The target is protein-glutamate methylesterase from unclassified Candidatus Epulonipiscium.

Target sequence: MIDKSGDKFKYIVVIGVSTGGPQALRELFSTLPKDLPLTYVVAQHMPEGYTASMAQRLDGISALTIKEPLDGAILRQGEVYISPGGHQCQITNPILPTLKITTQAYYKGYRPSVNLLFSSLAKLNLNSIGIVLTGMGRDGLDGVRDLKQTNKSTIIIQDINSSVVFGMPKAIYEAKLYDYVIGIKEMSNLIKKLVR

Starting minibinder: MSEEKKLDIKIQELVLIAAVAIKDLLFDPDKPIIVELKKNEDGSYTAKGYYEDDPNSSVILRLKGDKIELVELKKNE

The predicted pose of the binder on its target:
């Protein structure tokens, strides 16, 4: 089905983040323009009940529309979907990319899980950008590995100097599964360059 | 927005992120988490997060100005 808005995207961006995430997301989304051919899904480790207000605050500082989605939301250009805390969020349907939001059991203690989000996109075999930002632990490593195996993904990790905790990006750095390592303040310019 | 309300929002973020950080460290989603909030003499705030039954494994974060930074990470082996 064609979106009546006429807006199209060429890439789905998936973002994984934890400790230091709110400030990293503010830096990123305050500088991204709305006219890039992108749609974005974010897994921020966060308990239930707190992601709606975080999405609202990000929306207020961004040119993009940033929201906490309901199950079944269809991905649209220029929109950012913040995975609801306490839920898993996965992307389905390679023809009309759609969010599946569930109370599925934790994946190694995480809801939302970065791995489940990233791996769900890998299964669709679509043009992808995977971004792993500041966070403790290793969530996202398996999902990045799945994305890299598609040969349709670009993987960006936040650098050590701009990270509050260089844990989640460090796991990907050590596995050599990244295409770019970059500071949070330079990340929007890299994204613009990649999708022209 | 008033300066008092902006500070309240940042303190809420500090507390939430301390709870998130301890869950990331120990991977035990079903246990109660304690976050101890302290206003320091220099006007910054510190949040210490830990599981109620394992207070010797903890994460300490500090809010100074607009920035959250990691102060201490302790994992009892």
């Amino acid at each position: 089905m064609i979106d009546k808005s006429g807006d199209k995207f060429k890439y789905i961006v998936v973002i994984g983040v934890s400790t230091g995430g709110p400030q990293a997301l503010r830096e990123l989304f305050s500088t991204l323009p709305k006219d890039l051919p992108l749609t974005y899904v974010v897994a921020q480790h966060m308990p239930e009940g707190y992601t709606a207000s975080m999405a609202q605050r990000l929306d207020g500082i961004s040119a993009l529309t940033i929201k906490e989605p309901l199950d079944g939301a269809i991905l649209r250009q220029g929109e950012v979907y913040i995975s609801p805390g306490g839920h898993q969020c996965q992307i389905t349907n390679p023809i009309l990319p759609t969010l599946k939001i569930t109370t599925q059991a934790y994946y190694k203690g995480y809801r939302p899980s970065v791995n489940l989000l990233f791996s769900s996109l890998a299964k669709l075999n679509l043009n992808s950008i995977g971004i792993v930002l500041t966070g403790m632990g290793r969530d996202g490593l398996d999902g990045v590995r799945d994305l890299k195996q598609t040969n349709k993904s670009t993987i960006i990790i936040q650098d050590i100097n701009s990270s509050v905790v260089f844990g989640m990006p460090k796991a990907i750095y050590e596995a050599k599964l990244y295409d770019y390592v970059i500071g949070i303040k330079e990340m929007s310019n890299l994204i613009k360059k990649l999708v022209r | 927005m008033s300066e008092e309300k902006k500070l309240d929002i940042k303190i809420q973020e500090l507390v939430l992120i301390a709870a998130v950080a301890i869950k990331d460290l120990l991977f035990d989603p079903d246990k109660p988490i304690i976050v101890e909030l302290k206003k320091n003499e220099d006007g910054s705030y510190t949040a210490k997060g830990y599981y109620e039954d394992d207070p010797n494994s903890s994460v300490i974060l500090r809010l100074k100005g607009d920035k959250i930074e990691l102060v201490e990470l302790k994992k009892n082996e």

All structures and binding outcomes here are a computer model's predictions, not measurements.

## Design 1: position 59

What happens with V to Y at position 59, in the binder's third strand?

Prediction: The design scores far below the starting sequence, which remains the baseline. V59 rests against the target's M136, but with tyrosine the binder cannot be placed confidently. The large ring probably lacks room.

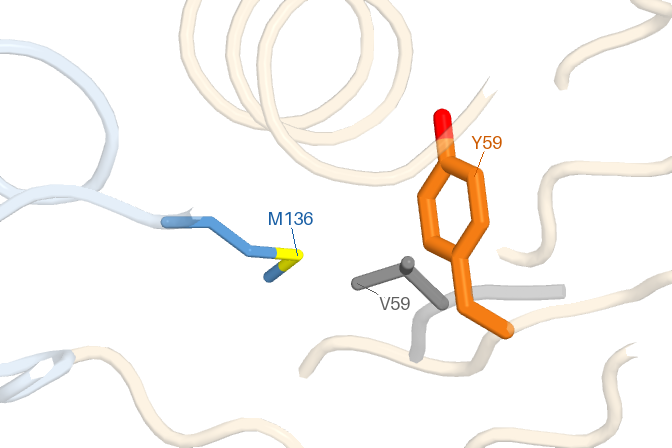
V to Y at position 59 beside target M136, overlaid on the baseline pose, with the old side chain gray, the new one orange and the target blue. These views use one predicted model apiece and draw its polar contacts as dashes; only those that persist from model to model count as bonds in the text.

## Design 2: position 27

How does F to L at position 27, in a binder loop, fare?

Prediction: It is expected to be a stronger binder and becomes the baseline. Both side chains lie against the target's Y110, so that contact needs no aromatic ring from the binder. The contacts alone don't explain the gain.

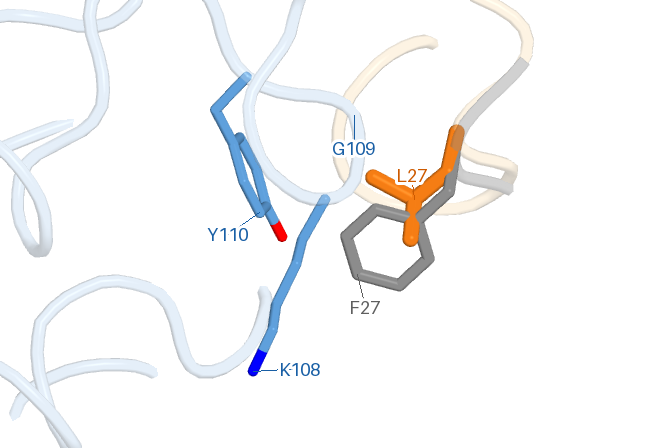
F to L at position 27, with target K108, G109 and Y110.

## Design 3: position 66

What about D to Y at position 66, in another binder loop?

Prediction: This scores below the baseline and is dropped. D66 only grazes the target's Q23, yet trading its small, charged side chain for a ring leaves the binding pose uncertain. So faint a contact offers little explanation.

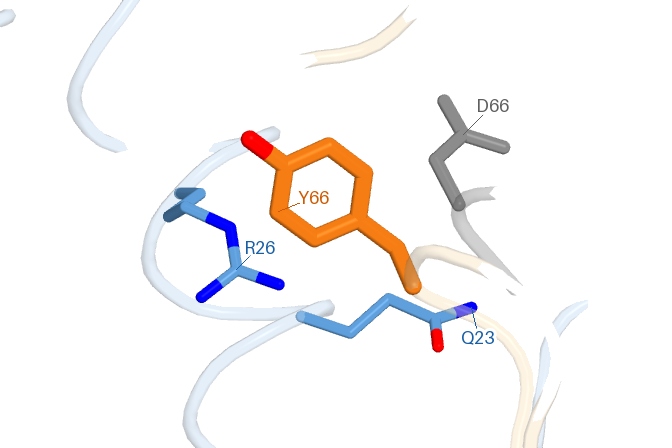
D to Y at position 66, overlaid on the baseline pose near target Q23 and R26.

## Design 4: position 69

What does E to L at position 69 do in the binder's fourth strand?

Prediction: A weaker binder is expected, so E69 stays. The glutamate brushes the target's V164, while leucine finds no consistent partner and the binder sits differently. This peripheral site may prefer a polar side chain.

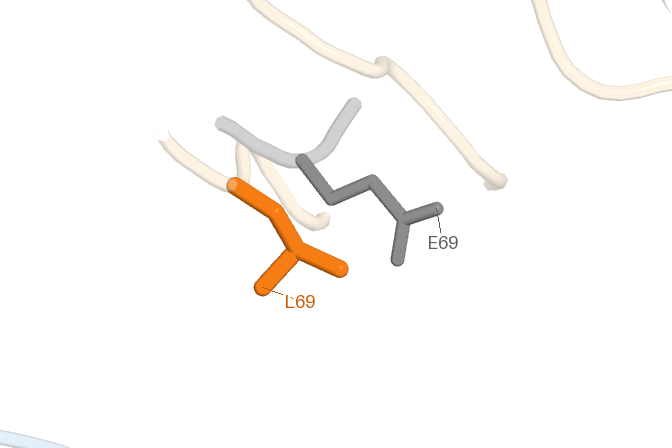
E to L at position 69, with the old binder overlaid on the new pose.

## Design 5: position 24

How does the binder take D to L at position 24, in its first helix?

Prediction: The design scores far below the baseline and is discarded. D24 hydrogen-bonds to the target's S18 and H45 and nestles against H45 and M136. Leucine's side chain cannot make those bonds, which likely explains why no reliable pose emerges.

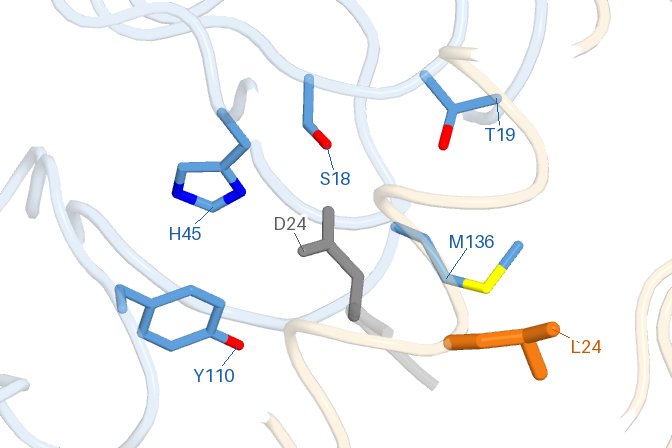
D to L at position 24, overlaid on the baseline pose among target S18, T19, H45, Y110 and M136.

## Design 6: position 27

What follows from L to Q at position 27, back in the binder loop?

Prediction: It scores about level with the baseline, which keeps L27. Leucine leans on the target's Y110, whereas glutamine hydrogen-bonds to it. Tyrosine can partner both nonpolar and polar groups, and here the two interactions seem comparable.

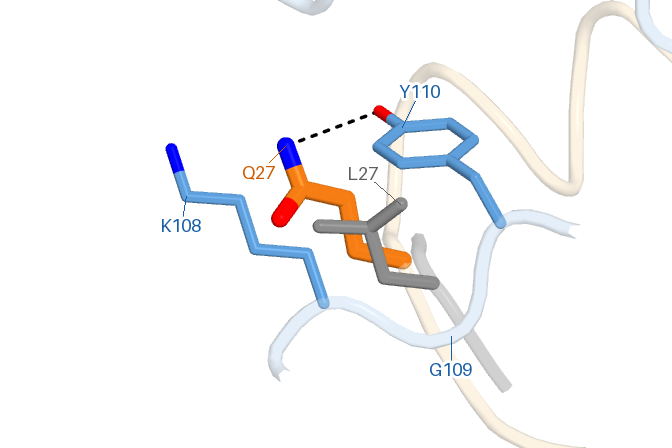
L to Q at position 27, with target K108, G109 and Y110.

## Design 7: position 9

What is the effect of I to A at position 9, in the binder's first helix?

Prediction: The design is expected to be a weaker binder, and I9 stays. Isoleucine only just reaches the target's R57, but with alanine the placement becomes uncertain. The larger side chain may support the binder's own structure.

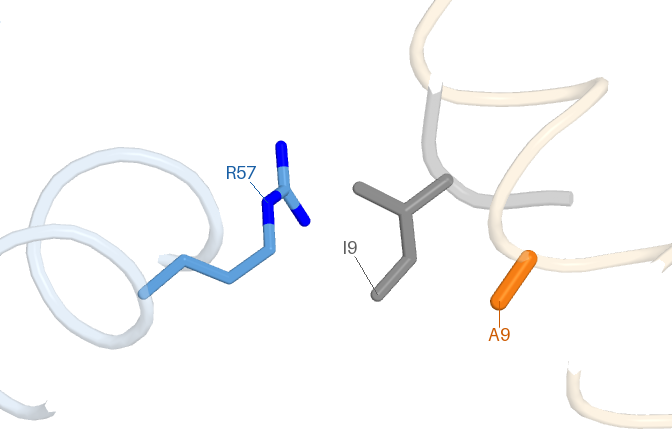
I to A at position 9, overlaid on the baseline pose beside target R57.

## Design 8: position 59

Where does V to F at position 59, in the binder's third strand, land?

Prediction: It scores far below the baseline, so V59 remains. Valine's packing against the target's M136 gives way to an unresolved pose. Phenylalanine lacks tyrosine's hydroxyl yet also fares badly, pointing to ring bulk as the shared problem.

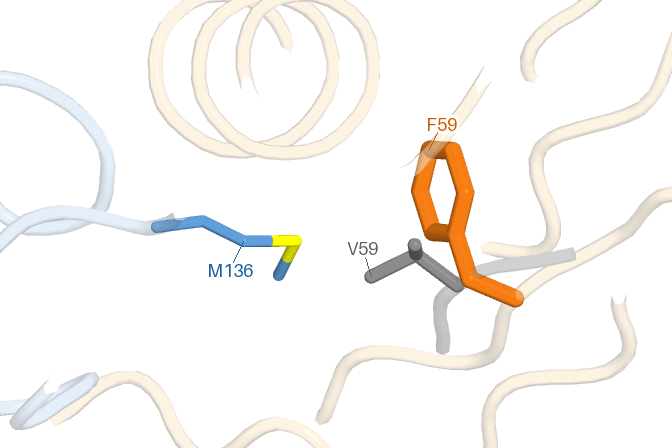
V to F at position 59, overlaid on the baseline pose beside target M136.

## Design 9: position 25

What comes of L to I at position 25, in the binder's first helix?

Prediction: A much weaker binder is expected, and the mutation is dropped. L25 sits against the target's M136, while the isoleucine design has no dependable placement. The two residues are the same size, but isoleucine branches nearer the backbone, which may disturb the helix or its packing.

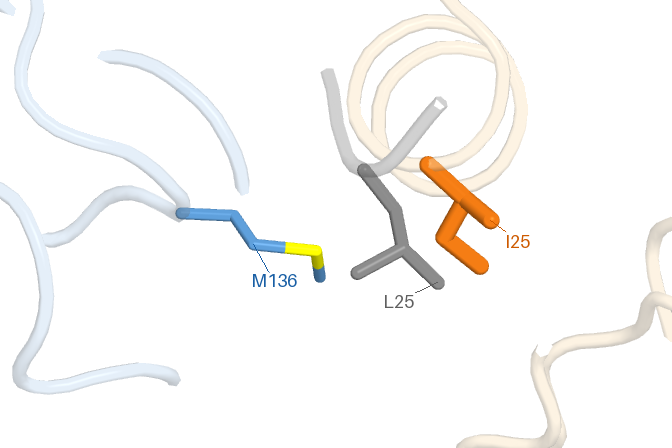
L to I at position 25, beside target M136.

## Design 10: position 66

How does D to L at position 66, in the binder loop, compare?

Prediction: It scores below the baseline, which keeps D66 and its light contact with the target's Q23. As with tyrosine, the pose is uncertain. Aspartate often stabilizes turns, so both replacements may upset the loop's shape.

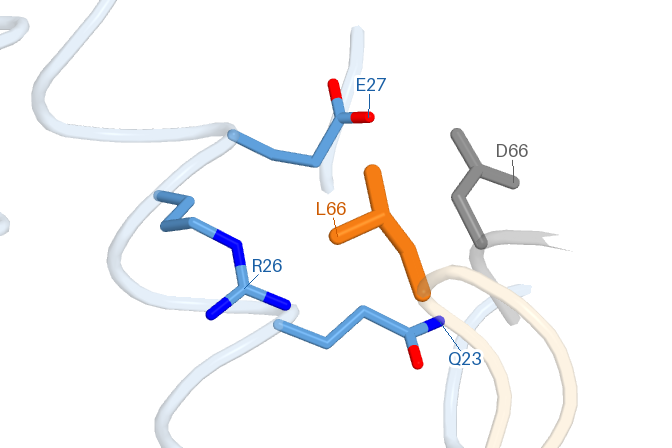
D to L at position 66, overlaid on the baseline pose near target Q23, R26 and E27.

## Design 11: position 21

What happens with A to L at position 21, in the binder's first helix?

Prediction: This is expected to be a weaker binder, so A21 stays. Both residues meet the target's T19, but with leucine the binder adopts a different pose, perhaps shifting to accommodate the extra bulk.

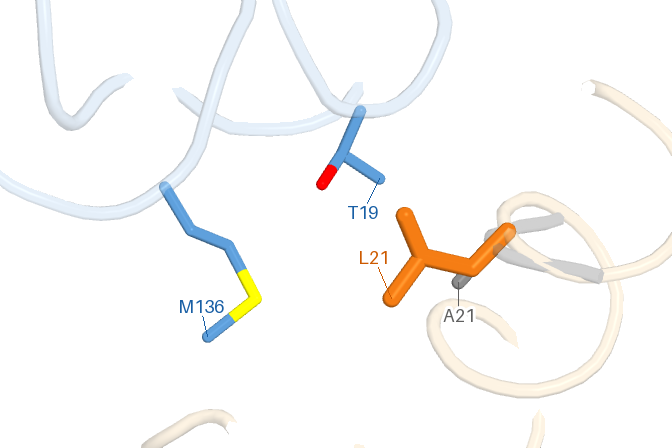
A to L at position 21 near target T19 and M136, with the old binder overlaid on the new pose.

## Design 12: position 21

And A to H at position 21, the same helical site?

Prediction: The design scores far below the baseline and is set aside. Alanine fits against the target's T19, whereas histidine yields no convincing pose. Together with the leucine result, this suggests a space suited to a small side chain.

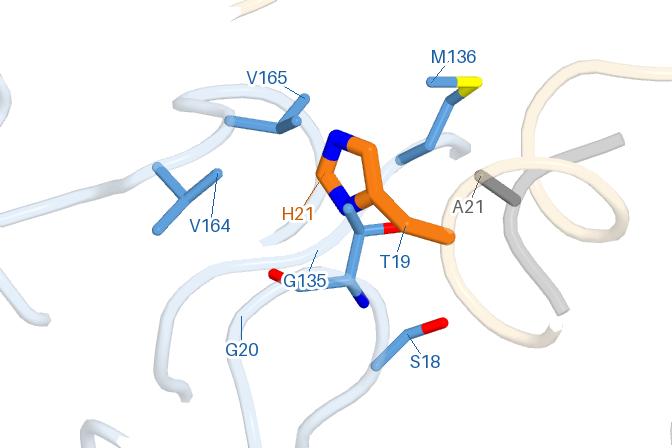
A to H at position 21, overlaid on the baseline pose among target residues including S18, T19, M136 and V165.

## Design 13: position 24

What does D to S at position 24 do in the binder's first helix?

Prediction: It scores below the baseline, and D24 is retained. Aspartate hydrogen-bonds to the target's S18 and H45, while serine leaves the pose in doubt. Serine costs less than leucine did, possibly because it is polar, but it lacks aspartate's reach and charge.

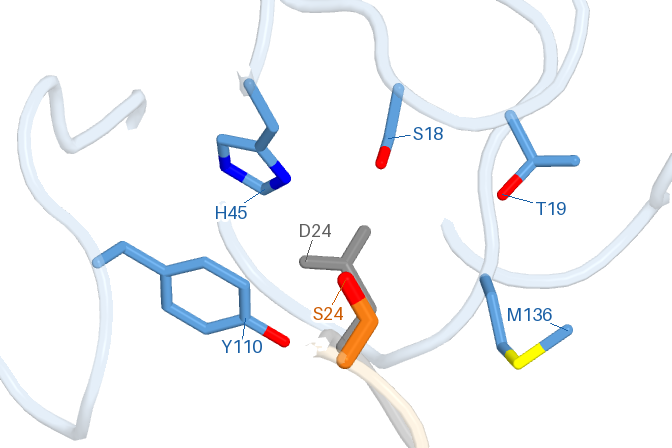
D to S at position 24, with target S18, T19, H45, Y110 and M136.

## Design 14: position 73

What comes of L to I at position 73, in the binder's fourth strand?

Prediction: The design scores above the baseline and replaces it, carrying I73 forward with L27. Leucine presses on the target's M136 and isoleucine merely skims it, so this contact doesn't account for the gain. Isoleucine's early branching generally suits strands, which may be why the same swap helps here and hurts at helical position 25.

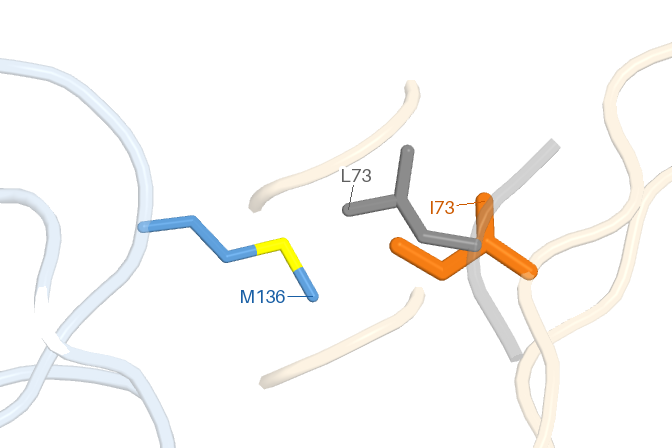
L to I at position 73, beside target M136.

## Design 15: position 17

How does I to S at position 17, in the binder's first helix, fare?

Prediction: It is expected to be a much stronger binder, and S17 joins the baseline. Isoleucine lies against the target's G20 and P22, whereas serine hydrogen-bonds to the backbone of G20. Glycine leaves its backbone accessible, so a small hydroxyl-bearing partner plausibly fits better than a bulky nonpolar one.

Other contacts shift too. The binder's A21, D24 and P29 gain packing against the target's T19, H45 and Y106, respectively, while D24 loses a hydrogen bond to T19.

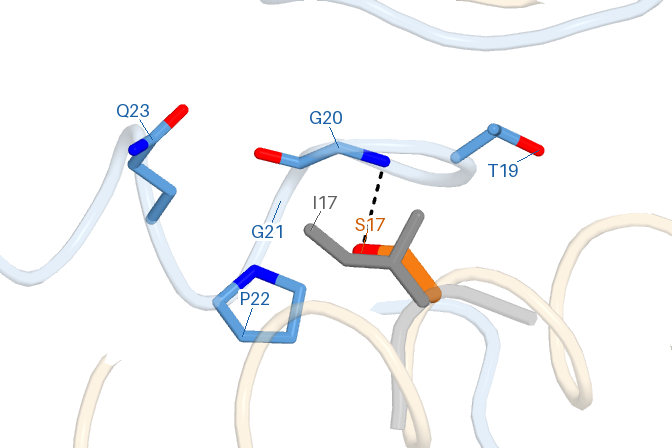
I to S at position 17, with target T19, G20, G21, P22 and Q23.

## Design 16: position 27

What about L to M at position 27, in the binder loop?

Prediction: Expected binding is about the same, so L27 stays. Leucine's packing against the target's Y110 becomes glancing contact with K108, G109 and Y110. Elsewhere, binder I73 settles against target M136, while binder Q12 loses its hydrogen bond to target R57.

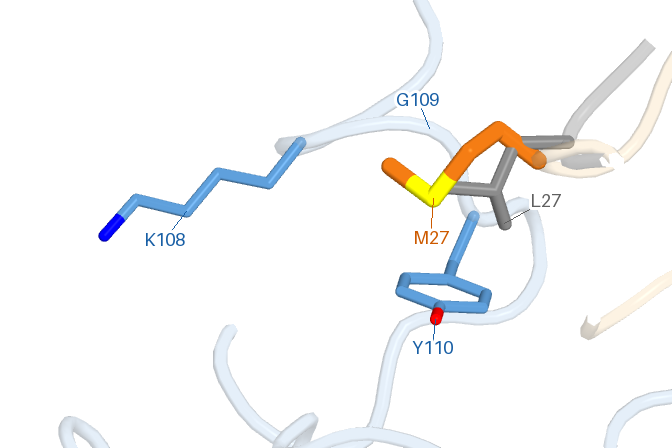
L to M at position 27, with target K108, G109 and Y110.

## Design 17: position 12

What is the effect of Q to S at position 12, in the binder's first helix?

Prediction: It scores roughly even with the baseline, which keeps Q12. Glutamine hydrogen-bonds to the target's R57, which the shorter serine scarcely reaches. That bond apparently contributes little.

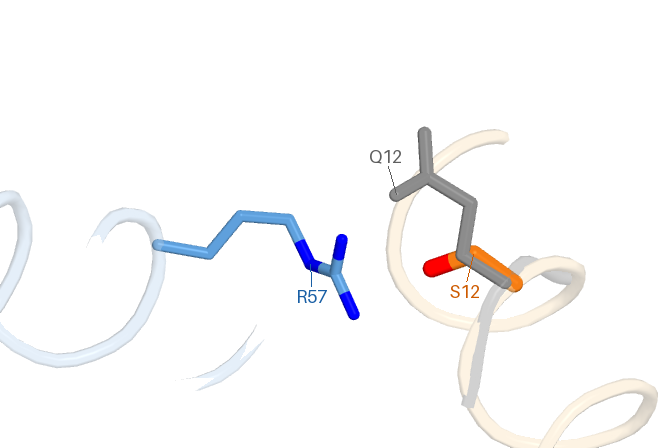
Q to S at position 12, beside target R57.

## What the predictions favor

Design 15 is the best overall and scores far above the start. It combines F to L at position 27, L to I at position 73 and I to S at position 17.

Final sequence: MSEEKKLDIKIQELVLSAAVAIKDLLLDPDKPIIVELKKNEDGSYTAKGYYEDDPNSSVILRLKGDKIELVEIKKNE

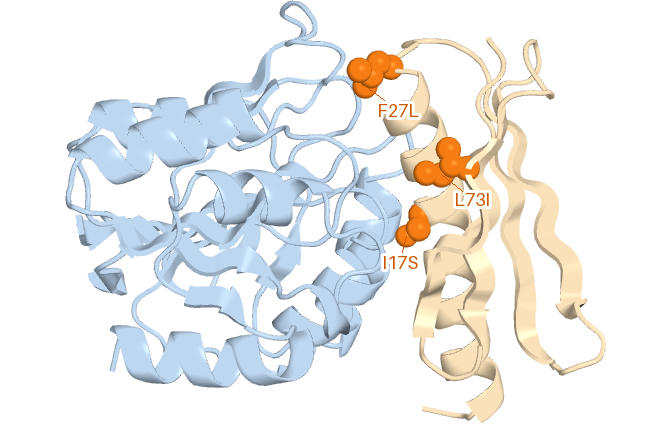
The final complex, with the target pale blue, the binder pale orange and the side chains that differ from the start as orange spheres.

In this confidently modelled interface, the predictions favor two polar anchors on the binder's first helix: serine at 17 for the backbone of target G20, and aspartate at 24 for target S18 and H45. Between them, binder position 21 does best as a small alanine against target T19. Binder E13 forms a salt bridge with target R26, and binder L16 and V20 add nonpolar packing, though no mutation tests these three.

Around the target's M136, shape seems decisive, with the binder favoring leucine at 25, valine at 59 and isoleucine at 73. Binder position 27, facing target Y110, is more tolerant: leucine scores above phenylalanine, and glutamine and methionine roughly match leucine. Binder position 12 accepts glutamine or serine.

On the binder, the predictions argue against aromatic rings at 59, bulk at 21, isoleucine at 17 or 25, and leucine or serine at 24. They also favor keeping its I9, D66 and E69, however little these touch the target.